Interviewer: The target is 5-carboxymethyl-2-hydroxymuconate isomerase from Gammaproteobacteria: MPHCVIEYSRPLELTVSPEDLMESVYLGAVSSELFEEAAIKVRAIPYDHYRVTAGIESGMRFIHVTARILSGRNREQKRLLSSGLLKCLERFSLENVSLTVEVVDMDREVYAKTVVL

The starting binder is a 126-residue nanobody: EVQLVESGGGVVQPGGSLRLSCAASGFTIRHYAMYWYRQAAGIERELIASIFGSSIINYVDSVKGRFTISRDNSENTMYLQMNSLRAEDTGLYYCARESFGIWEIVGGKLKPKKYWGQGTLVTVSS

Predicted structure:
């Protein structure tokens, strides 16, 4: 049950929409073939205040994706997921941007969910 | 089983148009990055266009403004509209899908697994 959280620099909205970022990460999670499509959750939050790479022009921006996944995948599966999501971000062909992805295990034994309709 | 079948190639005069199709089976086309490549005689395959998601579309400079990649998700088919064709556009055209969750060694480097169609021949006769 992956929760993909996208954190990004607000100025990126001038060149790429949050909707497109979320779609790219969603499709990346689908194409990893690790998850049921309906189980994938994606959200994005912009940052107005940030610093990326001291000593470089103040215009460097960022996108950071955290994929929170239920425990049980091995290291190779997690590495393929992070590499694949990074590739999805690279497809935007953005300039002057730091792209990073991390994969974080959630403890399956204490994860709870429900759907309220 | 992933399958990709190209069609629509043929002989056309310079300045003419062709529309290529790539029918996909065994997967949902909208979920994957999809590519068009071409291969002229004696040259390695060249990536010419790609589509991913609803808005990520890229072209090599030599085809920008002349070629348009698109897809019809209800028909599970990708298209390449080729306008203002030139002699240098002659070659075999392939569609491809990438899966980033599966990797293979190509030329000593680890690269995402790609699935290829058989190719469709485009000849632009002067």
């Amino acid at each position: 049950m992956p929760h993909c959280v996208i954190e990004y620099s607000r100025p990126l909205e001038l060149t790429v929409s949050p909707e497109d970022l979320m779609e790219s990460v969603y499709l990346g999670a689908v194409s990893s073939e690790l998850f049921e499509e309906a189980a994938i959750k994606v959200r994005a939050i912009p940052y107005d205040h940030y610093r990326v790479t001291a000593g470089i022009e103040s215009g460097m921006r960022f996108i950071h994706v955290t994929a929170r996944i239920l425990s049980g995948r091995n290291r190779e599966q997690k590495r393929l997921l992070s590499s694949g999501l990074l590739k999805c971000l690279e497809r935007f062909s953005l300039e002057n941007v730091s792209l990073t992805v991390e994969v974080v295990d959630m403890d399956r034994e204490v994860y709870a969910k429900t759907v309220v309709l | 089983e992933v399958q990709l079948v190209e069609s629509g190639g043929g002989v056309v005069q310079p300045g003419g148009s062709l529309r290529l199709s790539c029918a996909a089976s065994g997967f949902t086309i909208r979920h994957y990055a999809m590519y068009w490549y071409r291969q002229a005689a004696g040259i390695e395959r060249e990536l010419i266009a790609s589509i991913f998601g609803s808005s990520i579309i890229n072209y090599v400079d030599s085809v920008k403004g002349r070629f348009t990649i698109s897809r019809d998700n209800s028909e599970n088919t990708m298209y390449l509209q080729m306008n203002s064709l030139r002699a240098e556009d002659t070659g075999l055209y392939y569609c491809a899908r990438e899966s980033f969750g599966i990797w293979e060694i190509v030329g000593g480097k680890l690269k995402p697994k790609k699935y290829w169609g058989q190719g469709t021949l485009v000849t632009v006769s002067s």

How does it sit on the target?

Designer: The structures here are modeled, so read every effect on binding as a prediction. Numbering runs sequentially along each chain, with no antibody scheme.

The nanobody covers a mostly helical surface. In CDR1, its H31, Y32 and Y35 hydrogen-bond to target E37, E33 and R91, respectively. In CDR2, F52 and I56 rest near target R91, while binder S54 and S55 hydrogen-bond to acidic side chains. In CDR3, E98 pairs with target K87 and R91, F100 lies across two helices, and W103 leans on target L80. This is our first baseline, and any mutant that improves on the baseline replaces it.

Interviewer: Binder F52 sits against target S24, L27, C88 and R91. Is F52L better, worse or the same as the baseline?

Designer: Far worse, by prediction. The mutant has no reliable pose, so I can't describe new contacts. Leucine is hydrophobic too, but probably cannot span this patch as the broad, flat ring does.

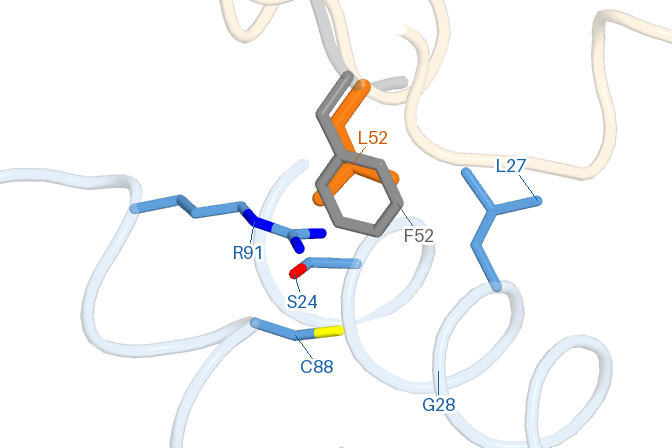
F52L is shown with the old side chain gray, the new one orange, and target S24, L27, G28, C88 and R91 blue. The close-ups each come from a single predicted structure, whose polar contacts are dashed; the text counts only contacts that most of the models share.

Interviewer: Binder S55 hydrogen-bonds to target D20. Does S55N reduce affinity?

Designer: Yes, predicted affinity falls, and the binder's placement becomes uncertain. Asparagine can also donate a hydrogen bond, but its longer reach may not suit the spacing to that aspartate.

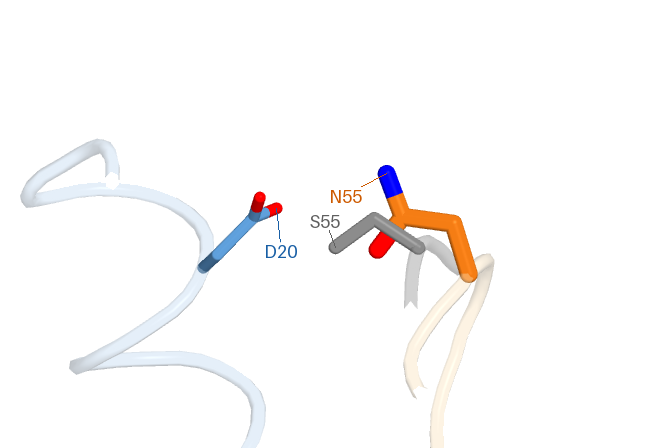
S55N is shown beside target D20.

Interviewer: G101, in CDR3, only grazes target S31, S32 and L80. Would I regret ordering G101A?

Designer: No, it is predicted to improve binding, and it becomes the baseline. Alanine rests against target E33, and binder W103 gains contact with target S83. Binder E98 loses its salt bridge to target K87, and F100 its contact with target S32. The methyl group may fill a small gap while stiffening the loop.

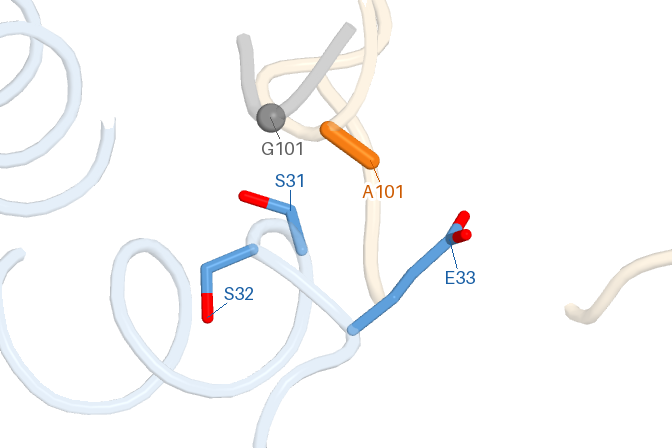
G101A is shown with target S31, S32 and E33.

Interviewer: Binder F100 now lies against target G28, S31, G84, K87 and C88. How does F100E compare with the baseline?

Designer: It is computed to be far worse, with no dependable pose. Glycines leave a helix surface exposed for close packing, and a carboxylate there would probably shed water without enough compensation.

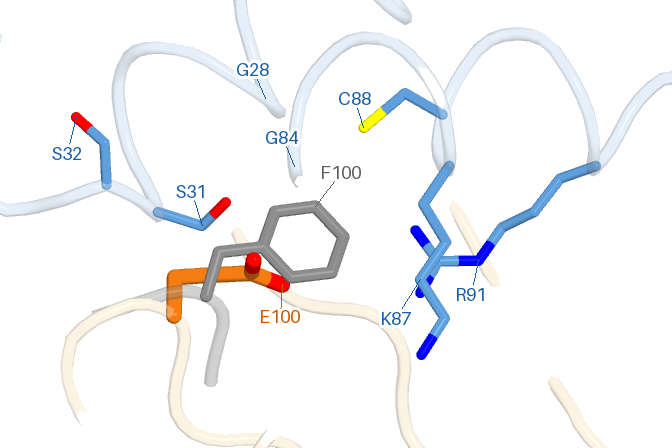
F100E is shown with target residues including G28, S31, G84 and K87.

Interviewer: G53, in CDR2, lightly brushes target E23 and L27. Does G53K weaken binding?

Designer: Yes, greatly, according to the prediction, and the modeled arrangement is unreliable. There may be no room for lysine, or the turn may need glycine's backbone freedom.

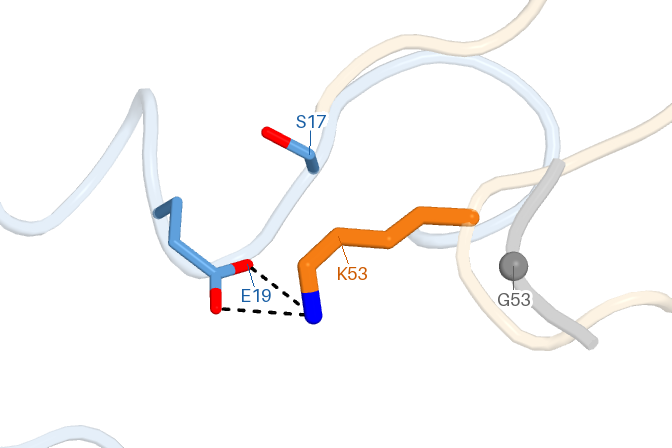
G53K is shown with target S17 and E19, the old binder overlaid on the new pose.

Interviewer: S99, in CDR3, scarcely reaches target E33. Is S99F an order I'd regret?

Designer: Probably, since expected binding gets worse. The ring meets target E33, and binder E98 regains its bridge to target K87. However, binder A101 loses contact with target E33, and binder P112 with target K87. The bulk seems to displace its loop neighbors.

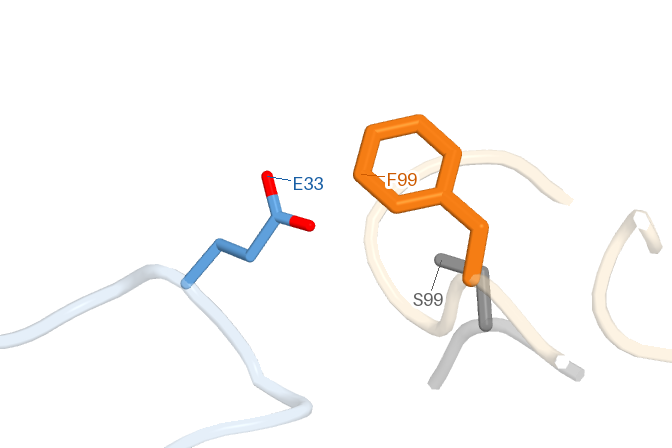
S99F is shown next to target E33.

Interviewer: Binder E98 forms a salt bridge with target R91. Is E98R better, worse or unchanged?

Designer: Far worse in the prediction, with no trustworthy pose. Reversing the charge likely turns attraction into repulsion beside target K87 and R91.

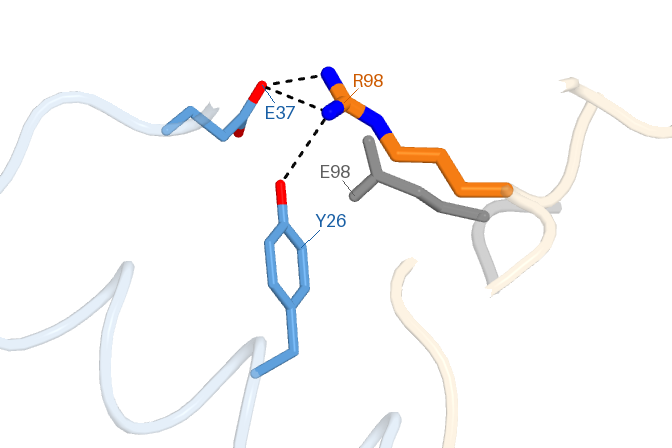
E98R is shown with target Y26 and E37, the old binder overlaid on the new pose.

Interviewer: Back to binder F100, which covers target G28, G84 and their neighbors. Does F100D lower affinity?

Designer: Yes, modeled affinity drops sharply, and the contacts can't be read with confidence. Aspartate fares like glutamate, which suggests the trouble is negative charge in this spot, whatever the side chain's length.

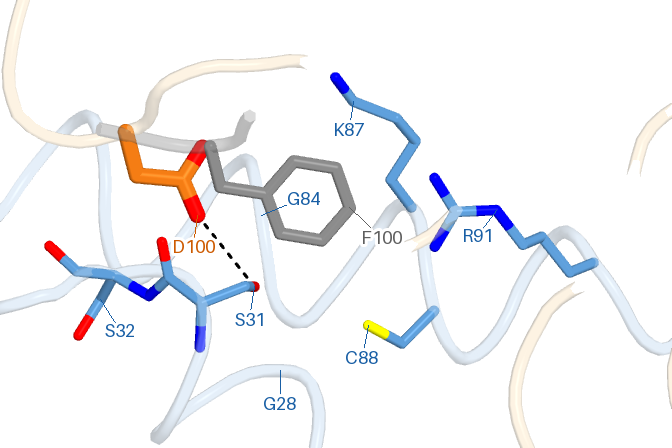
F100D is shown with target residues including G28, S31, G84 and C88.

Interviewer: Binder H31 touches target V30 and hydrogen-bonds to E37. Would I be sorry to order H31M?

Designer: Not really, as predicted binding is about the same. Methionine gives up the hydrogen bond and lies along target Y26, L27, V30 and E37. Broader packing may offset the loss. The baseline keeps histidine.

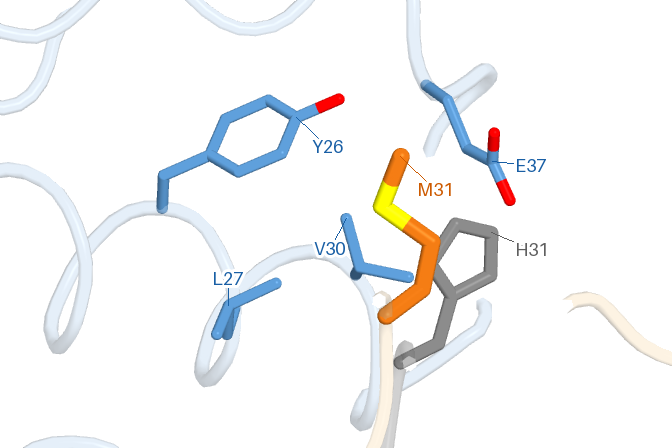
H31M is shown with target Y26, L27, V30 and E37.

Interviewer: Binder S54 hydrogen-bonds to target E23 through both backbone and side chain. Does S54E come out better, worse or level?

Designer: About level, as computed, so serine stays. The backbone bond survives, while the glutamate loses the side-chain bond and rests against target E23, bringing like charges close. Perhaps the backbone bond matters most, or the added packing balances the repulsion.

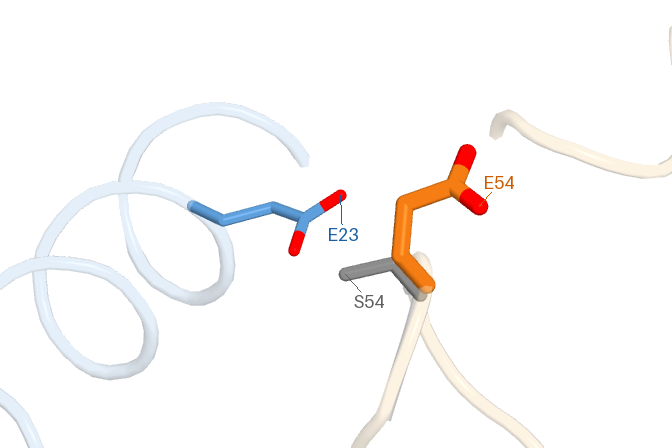
S54E is shown beside target E23.

Interviewer: Binder A101 rests on target E33. Does A101N reduce affinity?

Designer: Yes, it is expected to. Asparagine keeps that contact and adds a hydrogen bond to E33, but binder F100 and P112 both lose touch with target K87. A larger residue here may shift CDR3, costing more than the new bond returns.

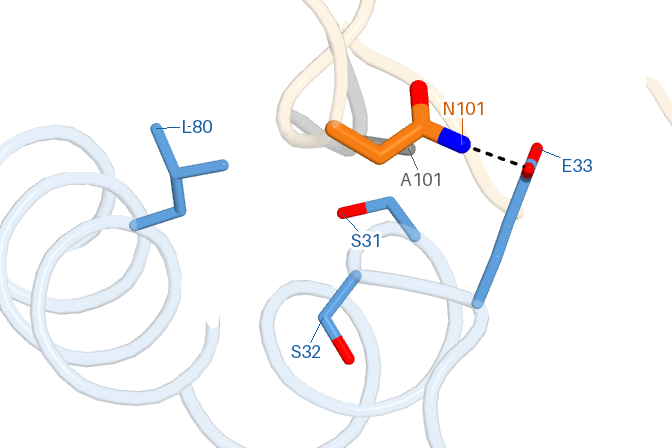
A101N is shown with target S31, S32, E33 and L80.

Interviewer: Binder F52 still sits on target S24, L27, C88 and R91. Would I regret F52K?

Designer: Probably, because predicted binding is worse and the pose is doubtful. Lysine removes the ring and would put positive charge near target R91. The contacts don't explain why the penalty is milder than with leucine.

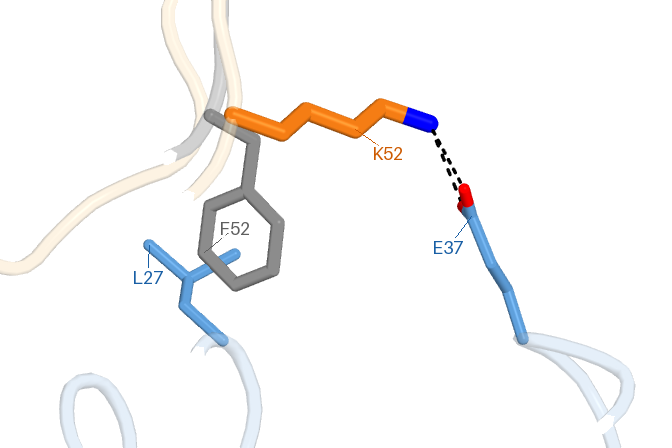
F52K is shown with target L27 and E37, the old binder overlaid on the new pose.

Interviewer: And with proline replacing that ring on the same patch, is F52P better, worse or the same?

Designer: Far worse, the modeling says, again without a credible pose. Proline probably leaves the patch uncovered and may also distort the CDR2 backbone.

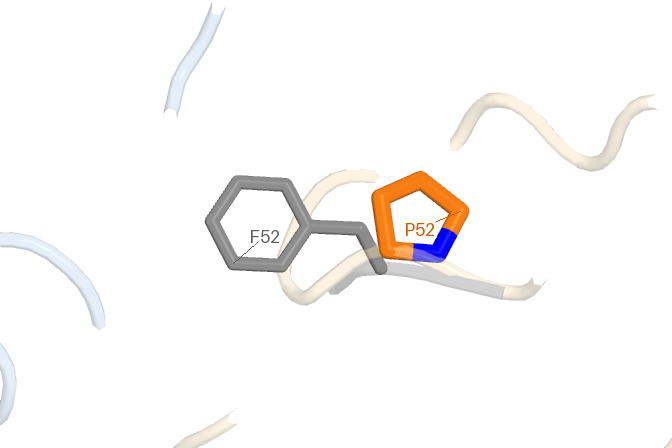
F52P is shown in close-up, with no target residue drawn.

Interviewer: R30, in CDR1, forms a salt bridge with target E37. Does R30Y cost affinity?

Designer: No, it raises predicted affinity greatly, making R30Y+G101A the baseline. Tyrosine hydrogen-bonds to target E23 and lies against E23 and L27. Surface salt bridges often contribute little because water competes for both charges. A ring that covers a leucine while placing its hydroxyl on an acid plausibly offers more.

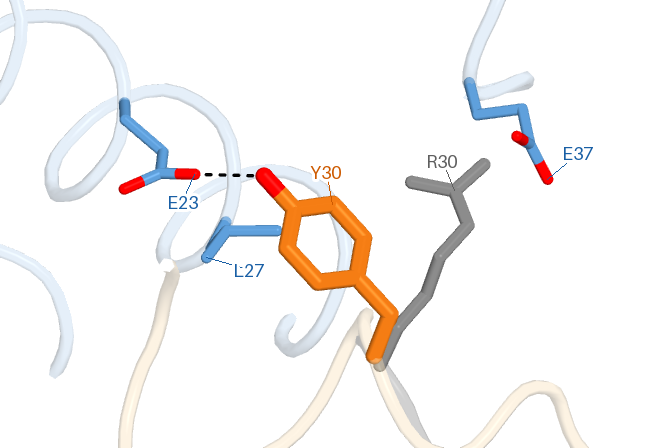
R30Y is shown with target E23, L27 and E37.

Interviewer: Next door, binder H31 still touches target V30 and bonds to E37. Is H31Y something I'd regret ordering?

Designer: Not really, since computed binding hardly changes. Tyrosine stays on target V30 but loses the bond to E37, while binder A101 gains a backbone-to-backbone hydrogen bond with target S31. As with methionine, the E37 bond looks replaceable. The baseline stays as it is.

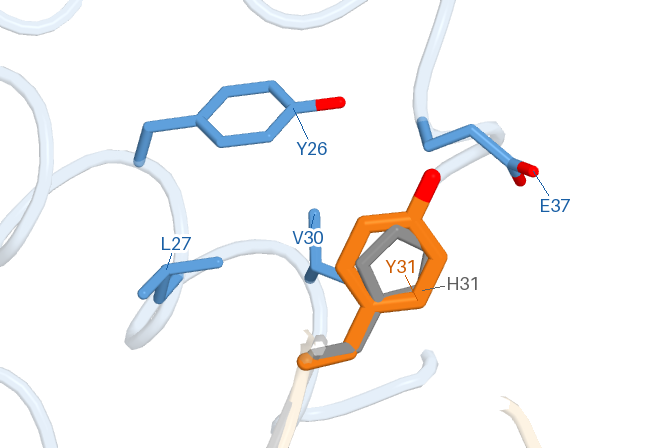
H31Y is shown with target Y26, L27, V30 and E37.

Interviewer: In this baseline, binder F100 contacts target G28, S31, G84, K87 and C88, and shares a backbone hydrogen bond with S31. Is F100L better, worse or the same?

Designer: Better, by prediction, and it is carried forward. Leucine rests on just target S31 and G84, so its contacts alone don't explain the gain. It stays nonpolar, unlike the acidic substitutions, and its smaller size may let the loop settle more comfortably.

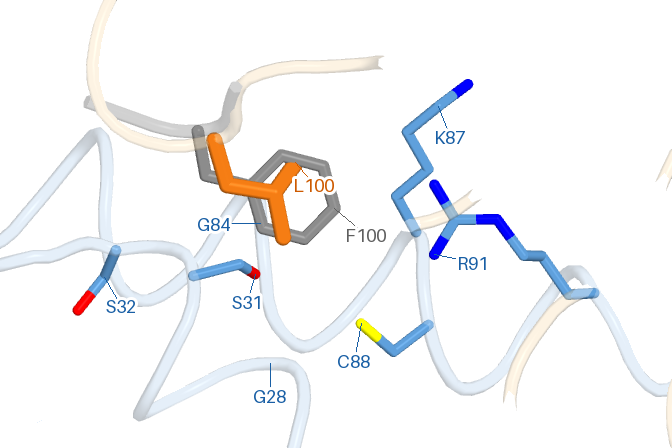
F100L is shown with target residues including G28, S31, G84 and K87.

Interviewer: Which design is best overall?

Designer: R30Y+F100L+G101A, which has a confidently modeled interface and is predicted to bind far better than the start: EVQLVESGGGVVQPGGSLRLSCAASGFTIYHYAMYWYRQAAGIERELIASIFGSSIINYVDSVKGRFTISRDNSENTMYLQMNSLRAEDTGLYYCARESLAIWEIVGGKLKPKKYWGQGTLVTVSS

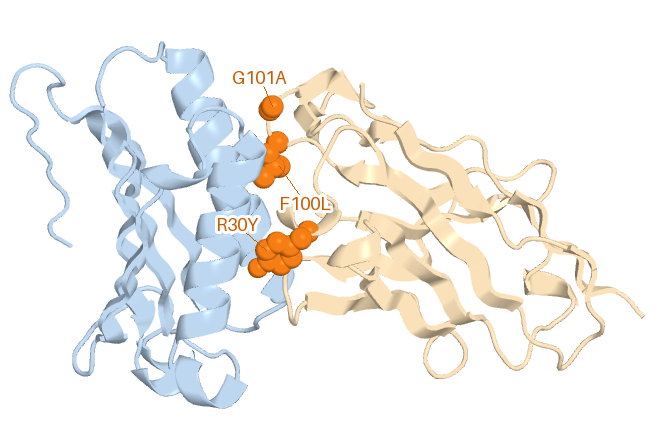
The whole complex is shown with the target pale blue, the binder pale orange, and the side chains of R30Y+F100L+G101A as orange spheres.

Interviewer: So what does this target want from a binder?

Designer: The predictions favor close nonpolar packing on its helices, bordered by matching polar groups. Around target L27, that means aromatic rings: binder F52, and Y30, whose hydroxyl can reach target E23. In CDR3, they favor leucine at 100 against target S31 and G84, and a small alanine at 101 beside target E33. Binder E98 supplies the negative charge facing target K87 and R91, and CDR2 does best with compact G53 and S55. Binder I56 and W103 add packing, though no mutant tests them.

Binder positions 31 and 54 tolerate the substitutions tried. The predictions argue against removing the ring at 52, putting an acid at 100, placing positive charge at 53 or 98, and fitting larger side chains in place of S55, S99 or A101. In CDR3 especially, a new contact can come at the expense of its neighbors' packing.